# Fitting an antibody Fv to a hydrogenase maturation protease

An arginine at the very end of a helix marks this site on the hydrogenase maturation protease of a Chloroflexota bacterium. Past it, the chain turns through a glycine-valine-proline loop and returns as a strand with glutamates near both ends. Our binder is an antibody Fv, with VH and VL each numbered sequentially. All structures and binding changes here are computed, and none has been checked by measurement.

Target: MTDRVLVVGVGNDLLGDDGFGIVALRRLAARGVPAGVELLETGIAGVALAQELVAGYDAVIVLDAADSGSPPGTLKLLTVDVPDPARLGADERRALMSDMHRAVPSLALVLARALNALPPRVFILGCQPGSTDLGMGLSQPVALAVEAAVERVLEMIHVQGRAEAHPRALVETRA

Starting Fv: VH: QVQLTESGPGLVAPSQSLSITCTVSGFSLRSSVVHWVRQPPGKGLEWLVVIYFQGGADYNSALKSRLSISKDNSKSQVFLKMNSLQTDDTAMYYCARFGYDDYWGQGTTLTVSS VL: DIELTQSPATLSVTPGDSVSLSCRASQSISKVLHWYQQKSHESPRLLIKYASILDSGIPSRFSGSGSGTDFTLSINSVETEDFGMYFCQQRYDEHLTFGGGTKLEIK

Backbone model:
């Protein structure tokens, strides 16, 4: 059985480096992806991601600008353990319910789990933004990181026909 | 099965506008991109434009002042418009999905003639 | 935009000959170079993707090589059905471009 992989570009290309995921996804689309890989551009609407996951995927790779305290343009690959919504505390459930209109990858993934649509493998490839002020275009460090991000995604997709974290990546697991 | 089909006016006078439609099936415009490529008679292939998932686009730099593209994801249709037509815009116009596998339409001929 | 320069413009050969067609990019495009065949009055047909991978259903007499700026399409023992136009295409950046083409014709 060939894996079905979703690659999602998240962000807002009108807010500087918050466009990282959008630009990276468009660059990946230009390169072309193998059969079994679907691409989704979703701005800030986390519901769109959760709705697409209902179609059934073996893995999802999310491309997003993420503040990790690193220098701008730093890429980090995270494997994510998405919490069961039934085990969230009252404050966490309240945050999920009040923030469903925001483009927050974690909350969209929790919603997907609540819908029994979460793939067994969830990755976030995050790029440290330099500026997210209003404006089009990526800062130079983030623009350079787009090429590295596309190469990383292609490596993940092509390894043994599965999306896997590569040993060279910094892999962090969220609790 | 993935299919793309172009439809357009065939013959248009100079200085008028081209409007052609690509109708797709077998895939979602929400999750795929569509390109337009043209080929003048006896000449090479010229990429024109790509429309992305949410309607953003990148245009051939030489033609961008005359091109616009839009789509309707729910109708599976992509719309190409070119203004200020000249006789050298006479060509076969293709829509295509470029990926690991290629899917091309059969093309539609535009003739720009007085 | 990334320019692709194909050479020669025309290649006249006898069936059975082996030939090579060149495509040169104005900057490095890694291996993100595709080759197409086009016969008269037909849509282009993808032959080679990513410089060297044969598309499904393409005969093994076709092969591709190269990386960076210099790429080659080779046809081992040309058959009569191979005559036509050959184009290279880069997909390295968002502004896709094609080479000007090489015409393969019977001598």
């Amino acid at each position: 059985m060939t894996d079905r992989v979703l690659v999602v570009g998240v962000g807002n290309d009108l807010l500087g480096d918050d466009g990282f995921g959008i630009v990276a996804l468009r660059r990946l689309a230009a390169r072309g992806v193998p059969a079994g890989v679907e691409l989704l551009e979703t701005g800030i609407a986390g519901v769109a991601l959760a709705q697409e996951l209902v179609a059934g995927y073996d893995a999802v790779i999310v491309l997003d600008a993420a503040d990790s305290g690193s220098p701008p343009g730093t890429l980090k690959l995270l494997t994510v353990d998405v919490p069961d919504p039934a085990r969230l505390g009252a404050d966490e459930r309240r945050a999920l319910m009040s923030d469903m209109h925001r483009a927050v990858p974690s909350l969209a993934l929790v919603l997907a789990r609540a819908l029994n649509a979460l793939p067994p493998r969830v990755f976030i490839l995050g790029c440290q933004p330099g500026s997210t002020d209003l404006g089009m275009g990526l800062s130079q460090p983030v623009a350079l990181a787009v090429e590295a991000a596309v190469e990383r995604v292609l490596e993940m997709i092509h390894v043994q026909g599965r999306a896997e974290a590569h040993p060279r990546a910094l892999v962090e697991t969220r609790a | 099965q993935v299919q793309l089909t172009e439809s357009g006016p065939g013959l248009v006078a100079p200085s008028q506008s081209l409007s052609i439609t690509c109708t797709v099936s077998g895939f979602s415009l929400r999750s795929s991109v569509v390109h337009w490529v043209r080929q003048p008679p006896g000449k090479g292939l010229e990429w024109l434009v790509v429309i992305y998932f949410q309607g953003g686009a990148d245009y051939n730099s030489a033609l961008k002042s005359r091109l616009s593209i839009s789509k309707d994801n729910s109708k599976s249709q992509v719309f190409l418009k070119m203004n200020s037509l000249q006789t050298d815009d006479t060509a076969m116009y293709y829509c295509a999905r470029f990926g690991y596998d290629d899917y091309w339409g059969q093309g539609t001929t535009l003739t720009v003639s007085s | 935009d990334i320019e692709l320069t194909q050479s020669p413009a025309t290649l006249s050969v006898t069936p059975g000959d082996s030939v090579s067609l060149s495509c040169r990019a104005s900057q490095s495009i890694s291996k993100v170079l595709h080759w197409y065949q086009q016969k008269s009055h037909e849509s282009p047909r993808l032959l080679i993707k990513y410089a060297s991978i044969l598309d499904s259903g393409i005969p093994s007499r076709f092969s591709g090589s190269g990386s960076g700026t210099d790429f080659t399409l080779s046809i081992n023992s040309v058959e009569t059905e191979d005559f036509g136009m050959y184009f290279c295409q880069q997909r390295y950046d968002e502004h896709l471009t094609f080479g000007g083409g090489t015409k393969l014709e019977i001598k």

That arginine is the target's Arg31, met by VL Val32 and the backbone of VL Tyr92. VL Tyr50 hydrogen bonds to the target backbone there, and VL Glu94 pairs with Arg27. VH spans the helix, loop and strand. Each variant makes one swap in the parent sequence, meaning the best design so far.

## VH tyrosine 100 to tryptophan

When you put tryptophan here, predicted affinity for the target falls. Tyr100, in CDR-H3, lies against the target's Val33 and Pro34 and shares a backbone hydrogen bond with Val33. With tryptophan, the complex cannot be modelled reliably. The larger indole may fit poorly against this loop, and we keep tyrosine.

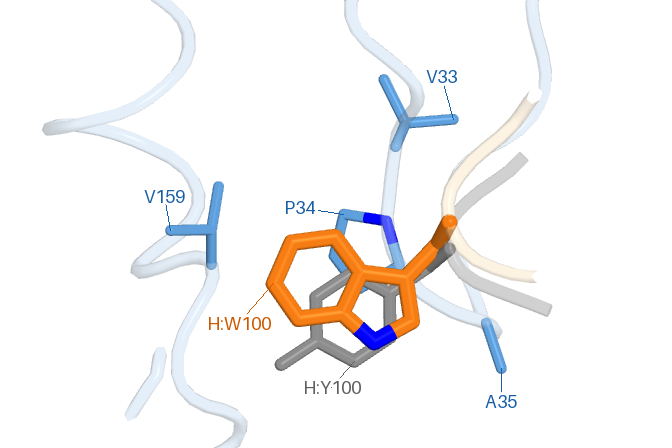
VH tyrosine 100 to tryptophan near Val33 and Pro34, with the old side chain gray, the new one orange and target residues blue. Dashes in these pictures mark polar contacts in a single prediction; the text counts only contacts that most of the models share.

## VH arginine 30 to leucine

Leucine renders the binder far less potent in the prediction. Arg30, in CDR-H1, only grazes the target's Leu39 and Leu40, yet no dependable binding mode emerges without it. Those faint contacts do not explain so large a loss, though the missing positive charge might. Arginine stays.

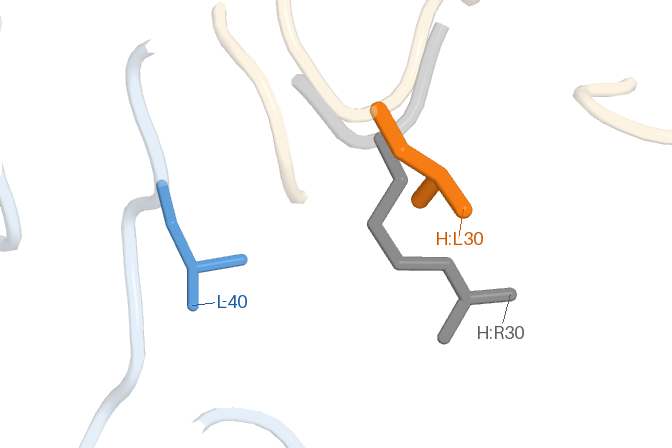
VH arginine 30 to leucine beside the target's Leu40.

## VH phenylalanine 53 to asparagine

With asparagine, the binder is expected to bind far less avidly. The Phe53 ring of CDR-H2 rests on the target's Leu25, Leu39 and Glu41, bridging helix and strand, whereas the variant's placement is uncertain. A small polar amide probably cannot cover that largely greasy patch, so the ring remains.

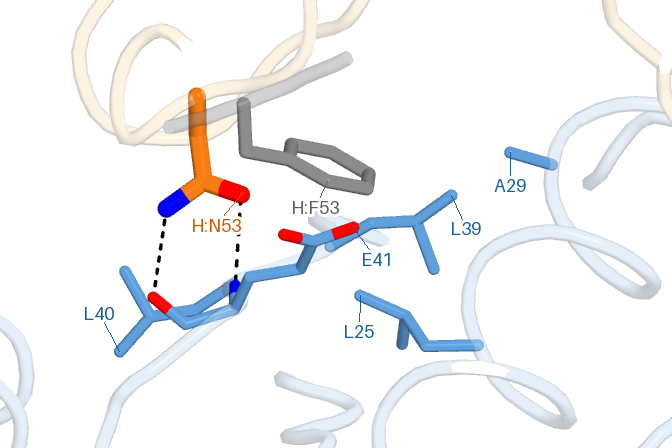
VH phenylalanine 53 to asparagine among the target's Leu25, Leu39 and Glu41.

## VH glutamine 54 to isoleucine

In the isoleucine variant, the binder's predicted hold is much weaker. Gln54 leans on the target's Glu41 and hydrogen bonds to its backbone, while isoleucine yields no trustworthy complex. I suspect a branched, nonpolar side chain sits badly against this polar strand edge. We keep glutamine.

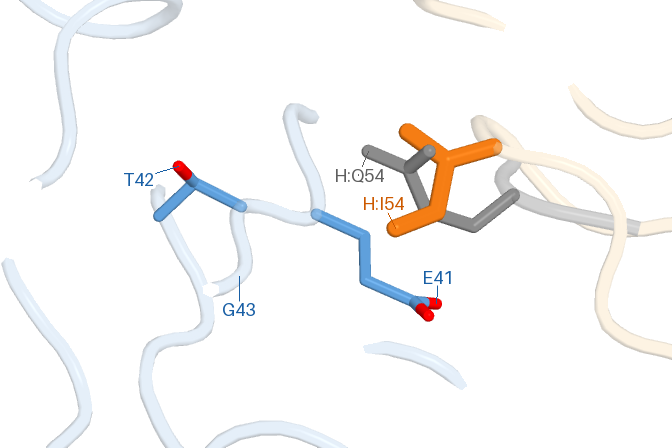
VH glutamine 54 to isoleucine beside the target's Glu41, Thr42 and Gly43.

## VH tyrosine 52 to phenylalanine

When you put phenylalanine here, computed affinity rises. Both rings lie against the target's Arg26, a natural partner for an aromatic face. Elsewhere, the backbone of VL Arg91 gains a hydrogen bond to Arg31. Dropping the hydroxyl may let the Fv settle a little differently, but the local contacts do not explain the gain. This becomes the parent sequence.

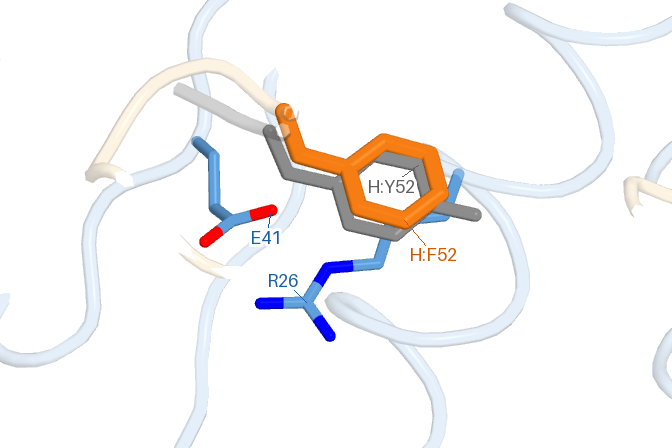
VH tyrosine 52 to phenylalanine near the target's Arg26 and Glu41.

## VH serine 31 to threonine

Threonine renders the binder more potent in the model. Serine hardly reaches the target's Glu38 and Leu39. Threonine nestles against both, hydrogen bonds to Glu38, and makes a backbone-to-backbone hydrogen bond with Leu39. Its extra methyl plausibly adds surface while steadying the hydroxyl toward the strand. We carry the swap forward.

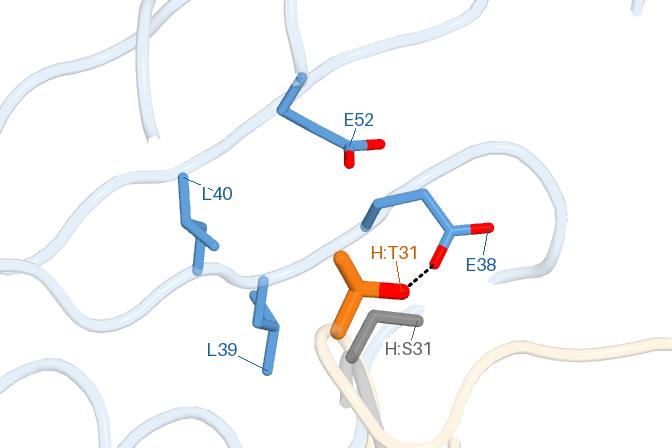
VH serine 31 to threonine near the target's Glu38 and Leu39.

## VL isoleucine 53 to threonine

With threonine, the binder is predicted to bind much as before. Neither residue at this CDR-L2 position makes lasting contact with the target, which likely explains the indifference. VL Tyr92 loses a contact with the target's Glu147 at no evident cost. The parent sequence stands.

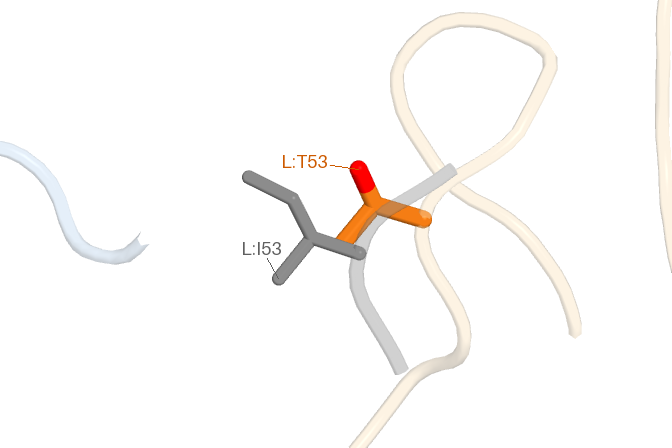
VL isoleucine 53 to threonine, with no target residue close enough to draw.

## VH glycine 99 to asparagine

In the asparagine variant, the binder's modelled hold is stronger. Glycine only skims the target's Gly32 and Val33, while asparagine fits against both and hydrogen bonds to the Val33 backbone. Neighbouring VH Tyr100 gives up its own backbone bond to Val33, so the grip shifts by one residue. A short amide seems well suited to this loop's exposed peptide groups. Asn99 joins Phe52 and Thr31 in the parent sequence.

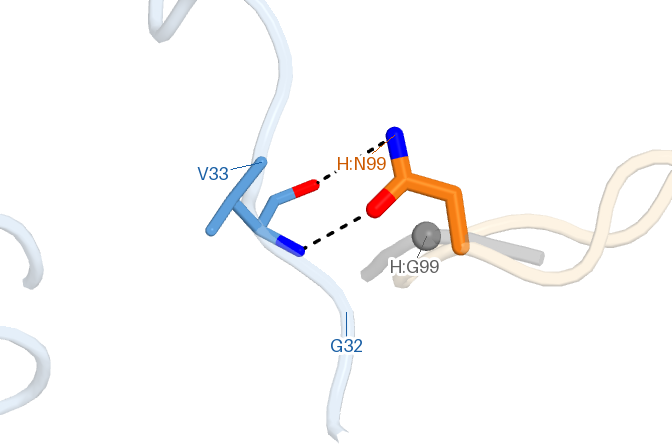
VH glycine 99 to asparagine against the target's Gly32 and Val33.

## VH glutamine 54 to glycine

When you put glycine here, predicted affinity holds. The hydrogen bond to the target's Glu41 goes, leaving only a faint touch, while VH Phe53 picks up Ala29. Glutamine's bond is therefore dispensable in this parent sequence. Isoleucine's earlier loss probably came from what it added, although the background differed. We retain Gln54.

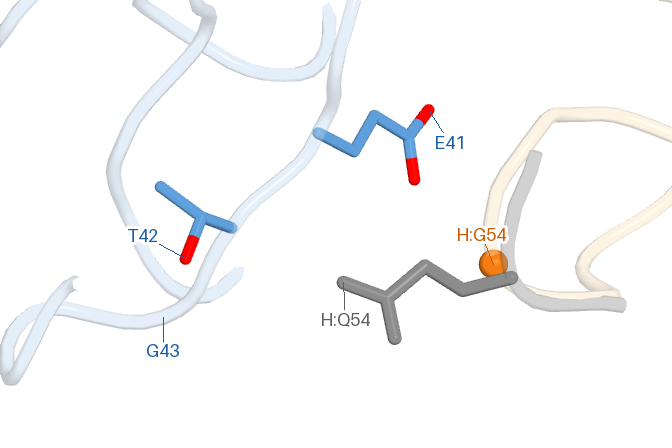
VH glutamine 54 to glycine beside the target's Glu41, Thr42 and Gly43.

## VL arginine 91 to histidine

Histidine renders the binder neither more nor less potent in the prediction. Arg91, in CDR-L3, by now only brushes the target's Ala30 and Arg31. Histidine rests against Ala30 and hydrogen bonds to its backbone, but VH Val33 loses the target's Ala29, and VH Asn99 loses Gly32. It looks like an even trade, and arginine stays.

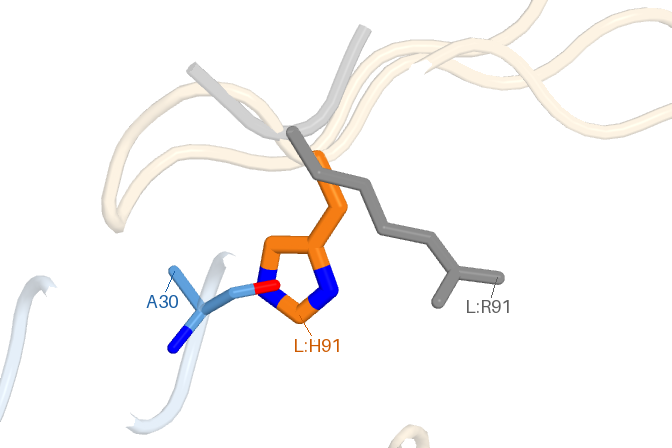
VL arginine 91 to histidine beside the target's Ala30.

## VL glutamate 94 to glutamine

With glutamine, the binder is expected to bind about as avidly as before. The salt bridge to the target's Arg27 gives way to glancing contact with Arg26, Arg27 and Ala30. VH Arg30 also loses a salt bridge it has acquired with Glu52, while VH Tyr100 reaches Val159. Surface ion pairs compete with water, which may be why these losses cost so little. We keep glutamate.

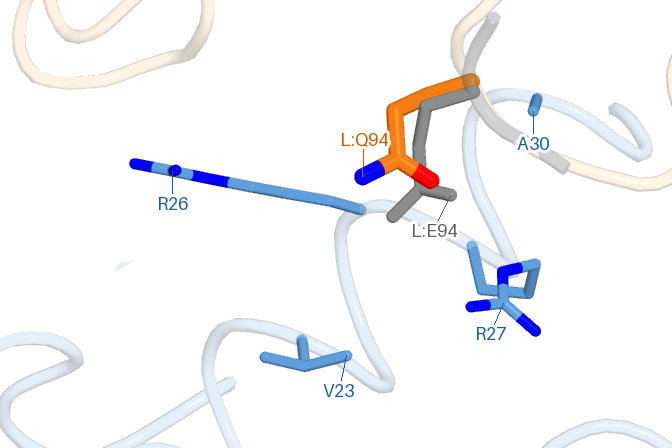
VL glutamate 94 to glutamine near the target's Arg26, Arg27 and Ala30.

## VH phenylalanine 52 to tyrosine

In this reverted variant, the predicted hold is essentially unchanged. Either ring covers the target's Arg26. VL Glu94 gains a hydrogen bond to the Arg27 backbone, while VL Asp93 loses touch with that residue. Phenylalanine's earlier advantage may depend on background, since it is not apparent with Thr31 and Asn99 present. Phe52 remains.

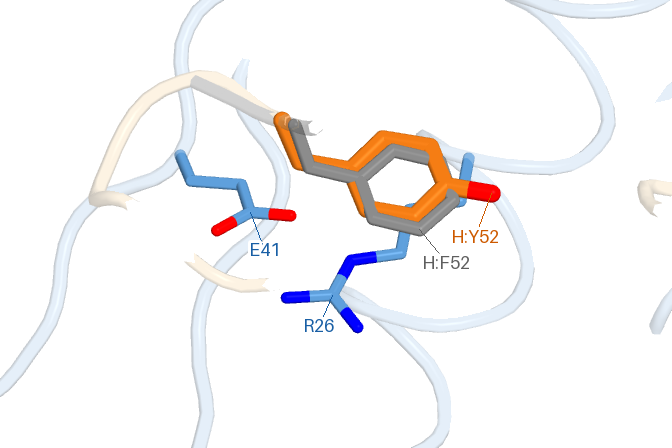
VH phenylalanine 52 to tyrosine near the target's Arg26 and Glu41.

## VH tyrosine 100 to glutamine

When you put glutamine here, computed affinity stays level. Tyr100 now makes only light contact with the target's Gly32, Val33 and Pro34. Glutamine sits closer to all three and hydrogen bonds to the Gly32 backbone, and VL Glu94 again finds the Arg27 backbone. The extra contacts bring no gain, perhaps because Asn99 already secures this loop. The swap is not adopted.

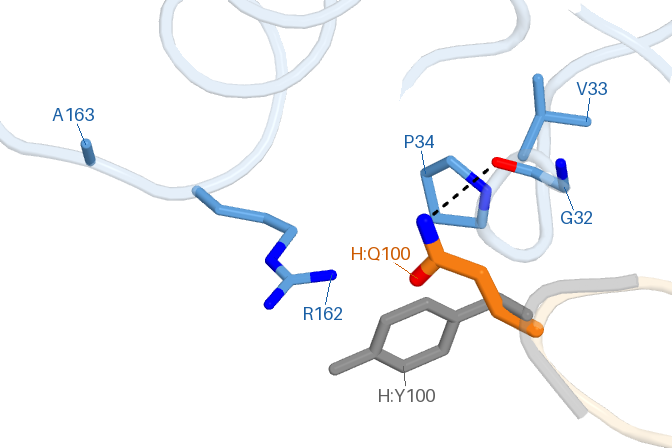
VH tyrosine 100 to glutamine along the target's Gly32, Val33 and Pro34.

## VH arginine 30 to lysine

Lysine leaves the binder's predicted potency about where it was. It preserves arginine's salt bridge with the target's Glu52, and VH Thr31 adds contact with Glu38. Set beside leucine, this suggests that a long, positive side chain suits the position, although the VL Gln94 variant shows that the bridge itself can lapse. We keep arginine.

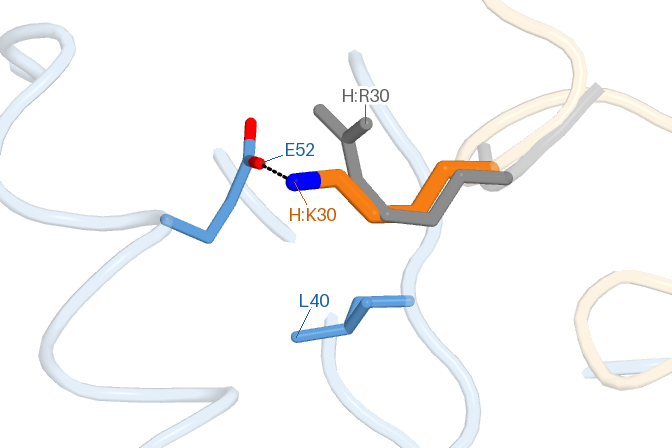
VH arginine 30 to lysine near the target's Leu40 and Glu52.

## VH tyrosine 100 to phenylalanine

With phenylalanine, the binder is modelled to bind much as before. Where tyrosine skims the loop, phenylalanine rests on the target's Pro34 and restores the backbone bond with Val33. VL Glu94 also bonds to the Arg27 backbone. The position seems tolerant short of tryptophan's bulk, though tryptophan was tried only before Asn99 arrived. Tyrosine stays.

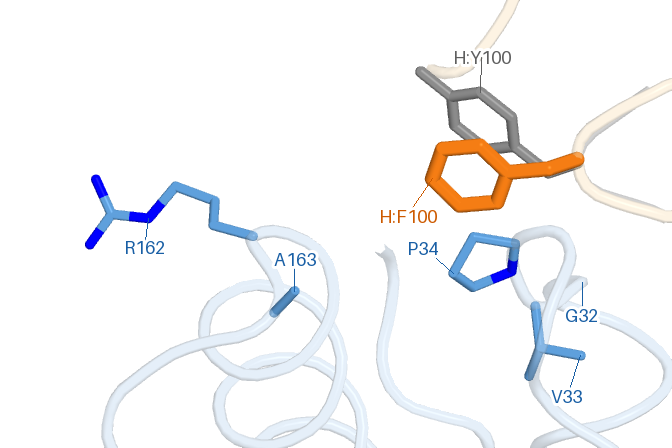
VH tyrosine 100 to phenylalanine along the target's Gly32, Val33 and Pro34.

## VH phenylalanine 52 to methionine

In the methionine variant, the binder's predicted hold is far weaker. Methionine still touches the target's Arg26, and contacts even appear elsewhere: VH Phe53 with Ala29, VH Tyr100 with the Val33 backbone, and VL Glu94 with the Arg27 backbone. These do not explain the loss. My inference is that a flexible thioether cannot replace the flat ring that phenylalanine and tyrosine both offer the arginine. Phe52 is retained.

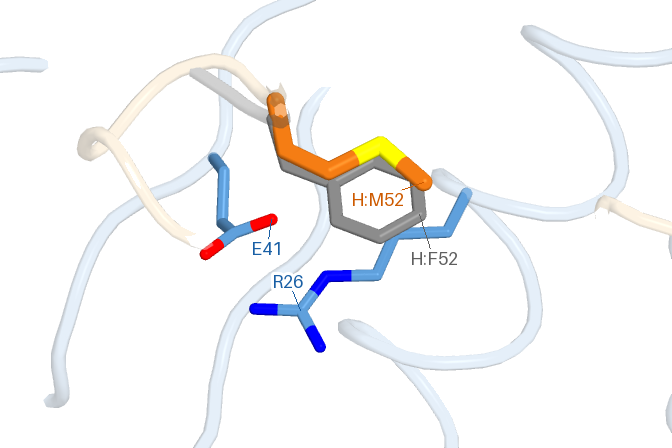
VH phenylalanine 52 to methionine near the target's Arg26 and Glu41.

## What the target wants

The best design carries three VH swaps: tyrosine 52 to phenylalanine, serine 31 to threonine and glycine 99 to asparagine. It is predicted to bind far better than the starting Fv, through a confidently modelled interface.

Final Fv: VH: QVQLTESGPGLVAPSQSLSITCTVSGFSLRTSVVHWVRQPPGKGLEWLVVIFFQGGADYNSALKSRLSISKDNSKSQVFLKMNSLQTDDTAMYYCARFNYDDYWGQGTTLTVSS VL: DIELTQSPATLSVTPGDSVSLSCRASQSISKVLHWYQQKSHESPRLLIKYASILDSGIPSRFSGSGSGTDFTLSINSVETEDFGMYFCQQRYDEHLTFGGGTKLEIK

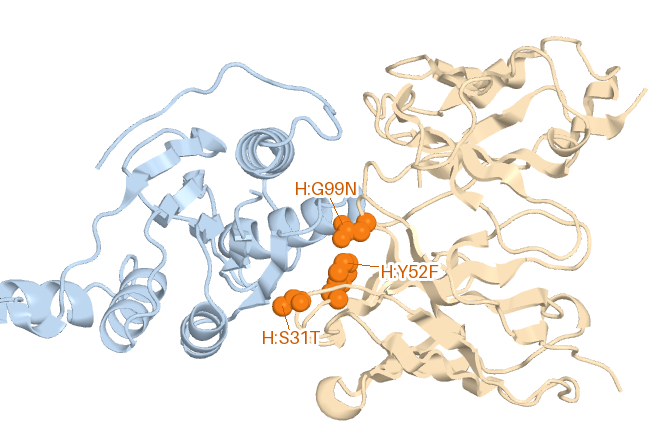
The final complex, with the target pale blue, the binder pale orange and side chains that differ from the start as orange spheres.

The predictions favor an aromatic ring at VH 52 against the target's Arg26, and phenylalanine at VH 53 over Leu25, Leu39 and Glu41. Around that core they favor short hydrogen-bonding side chains: threonine at VH 31 for Glu38, and asparagine at VH 99 for the Val33 backbone. VH 30 does well with arginine or lysine facing Glu52. VL Val32, Tyr50 and Tyr92 surround the target's Arg31 in both the starting and final models, but were never varied.

There appears to be latitude at VL 53, 91 and 94, for glycine at VH 54, and for glutamine or phenylalanine at VH 100, though none of these swaps improves predicted binding. In VH, the predictions argue against leucine at 30, methionine at 52, asparagine at 53, isoleucine at 54 and tryptophan at 100.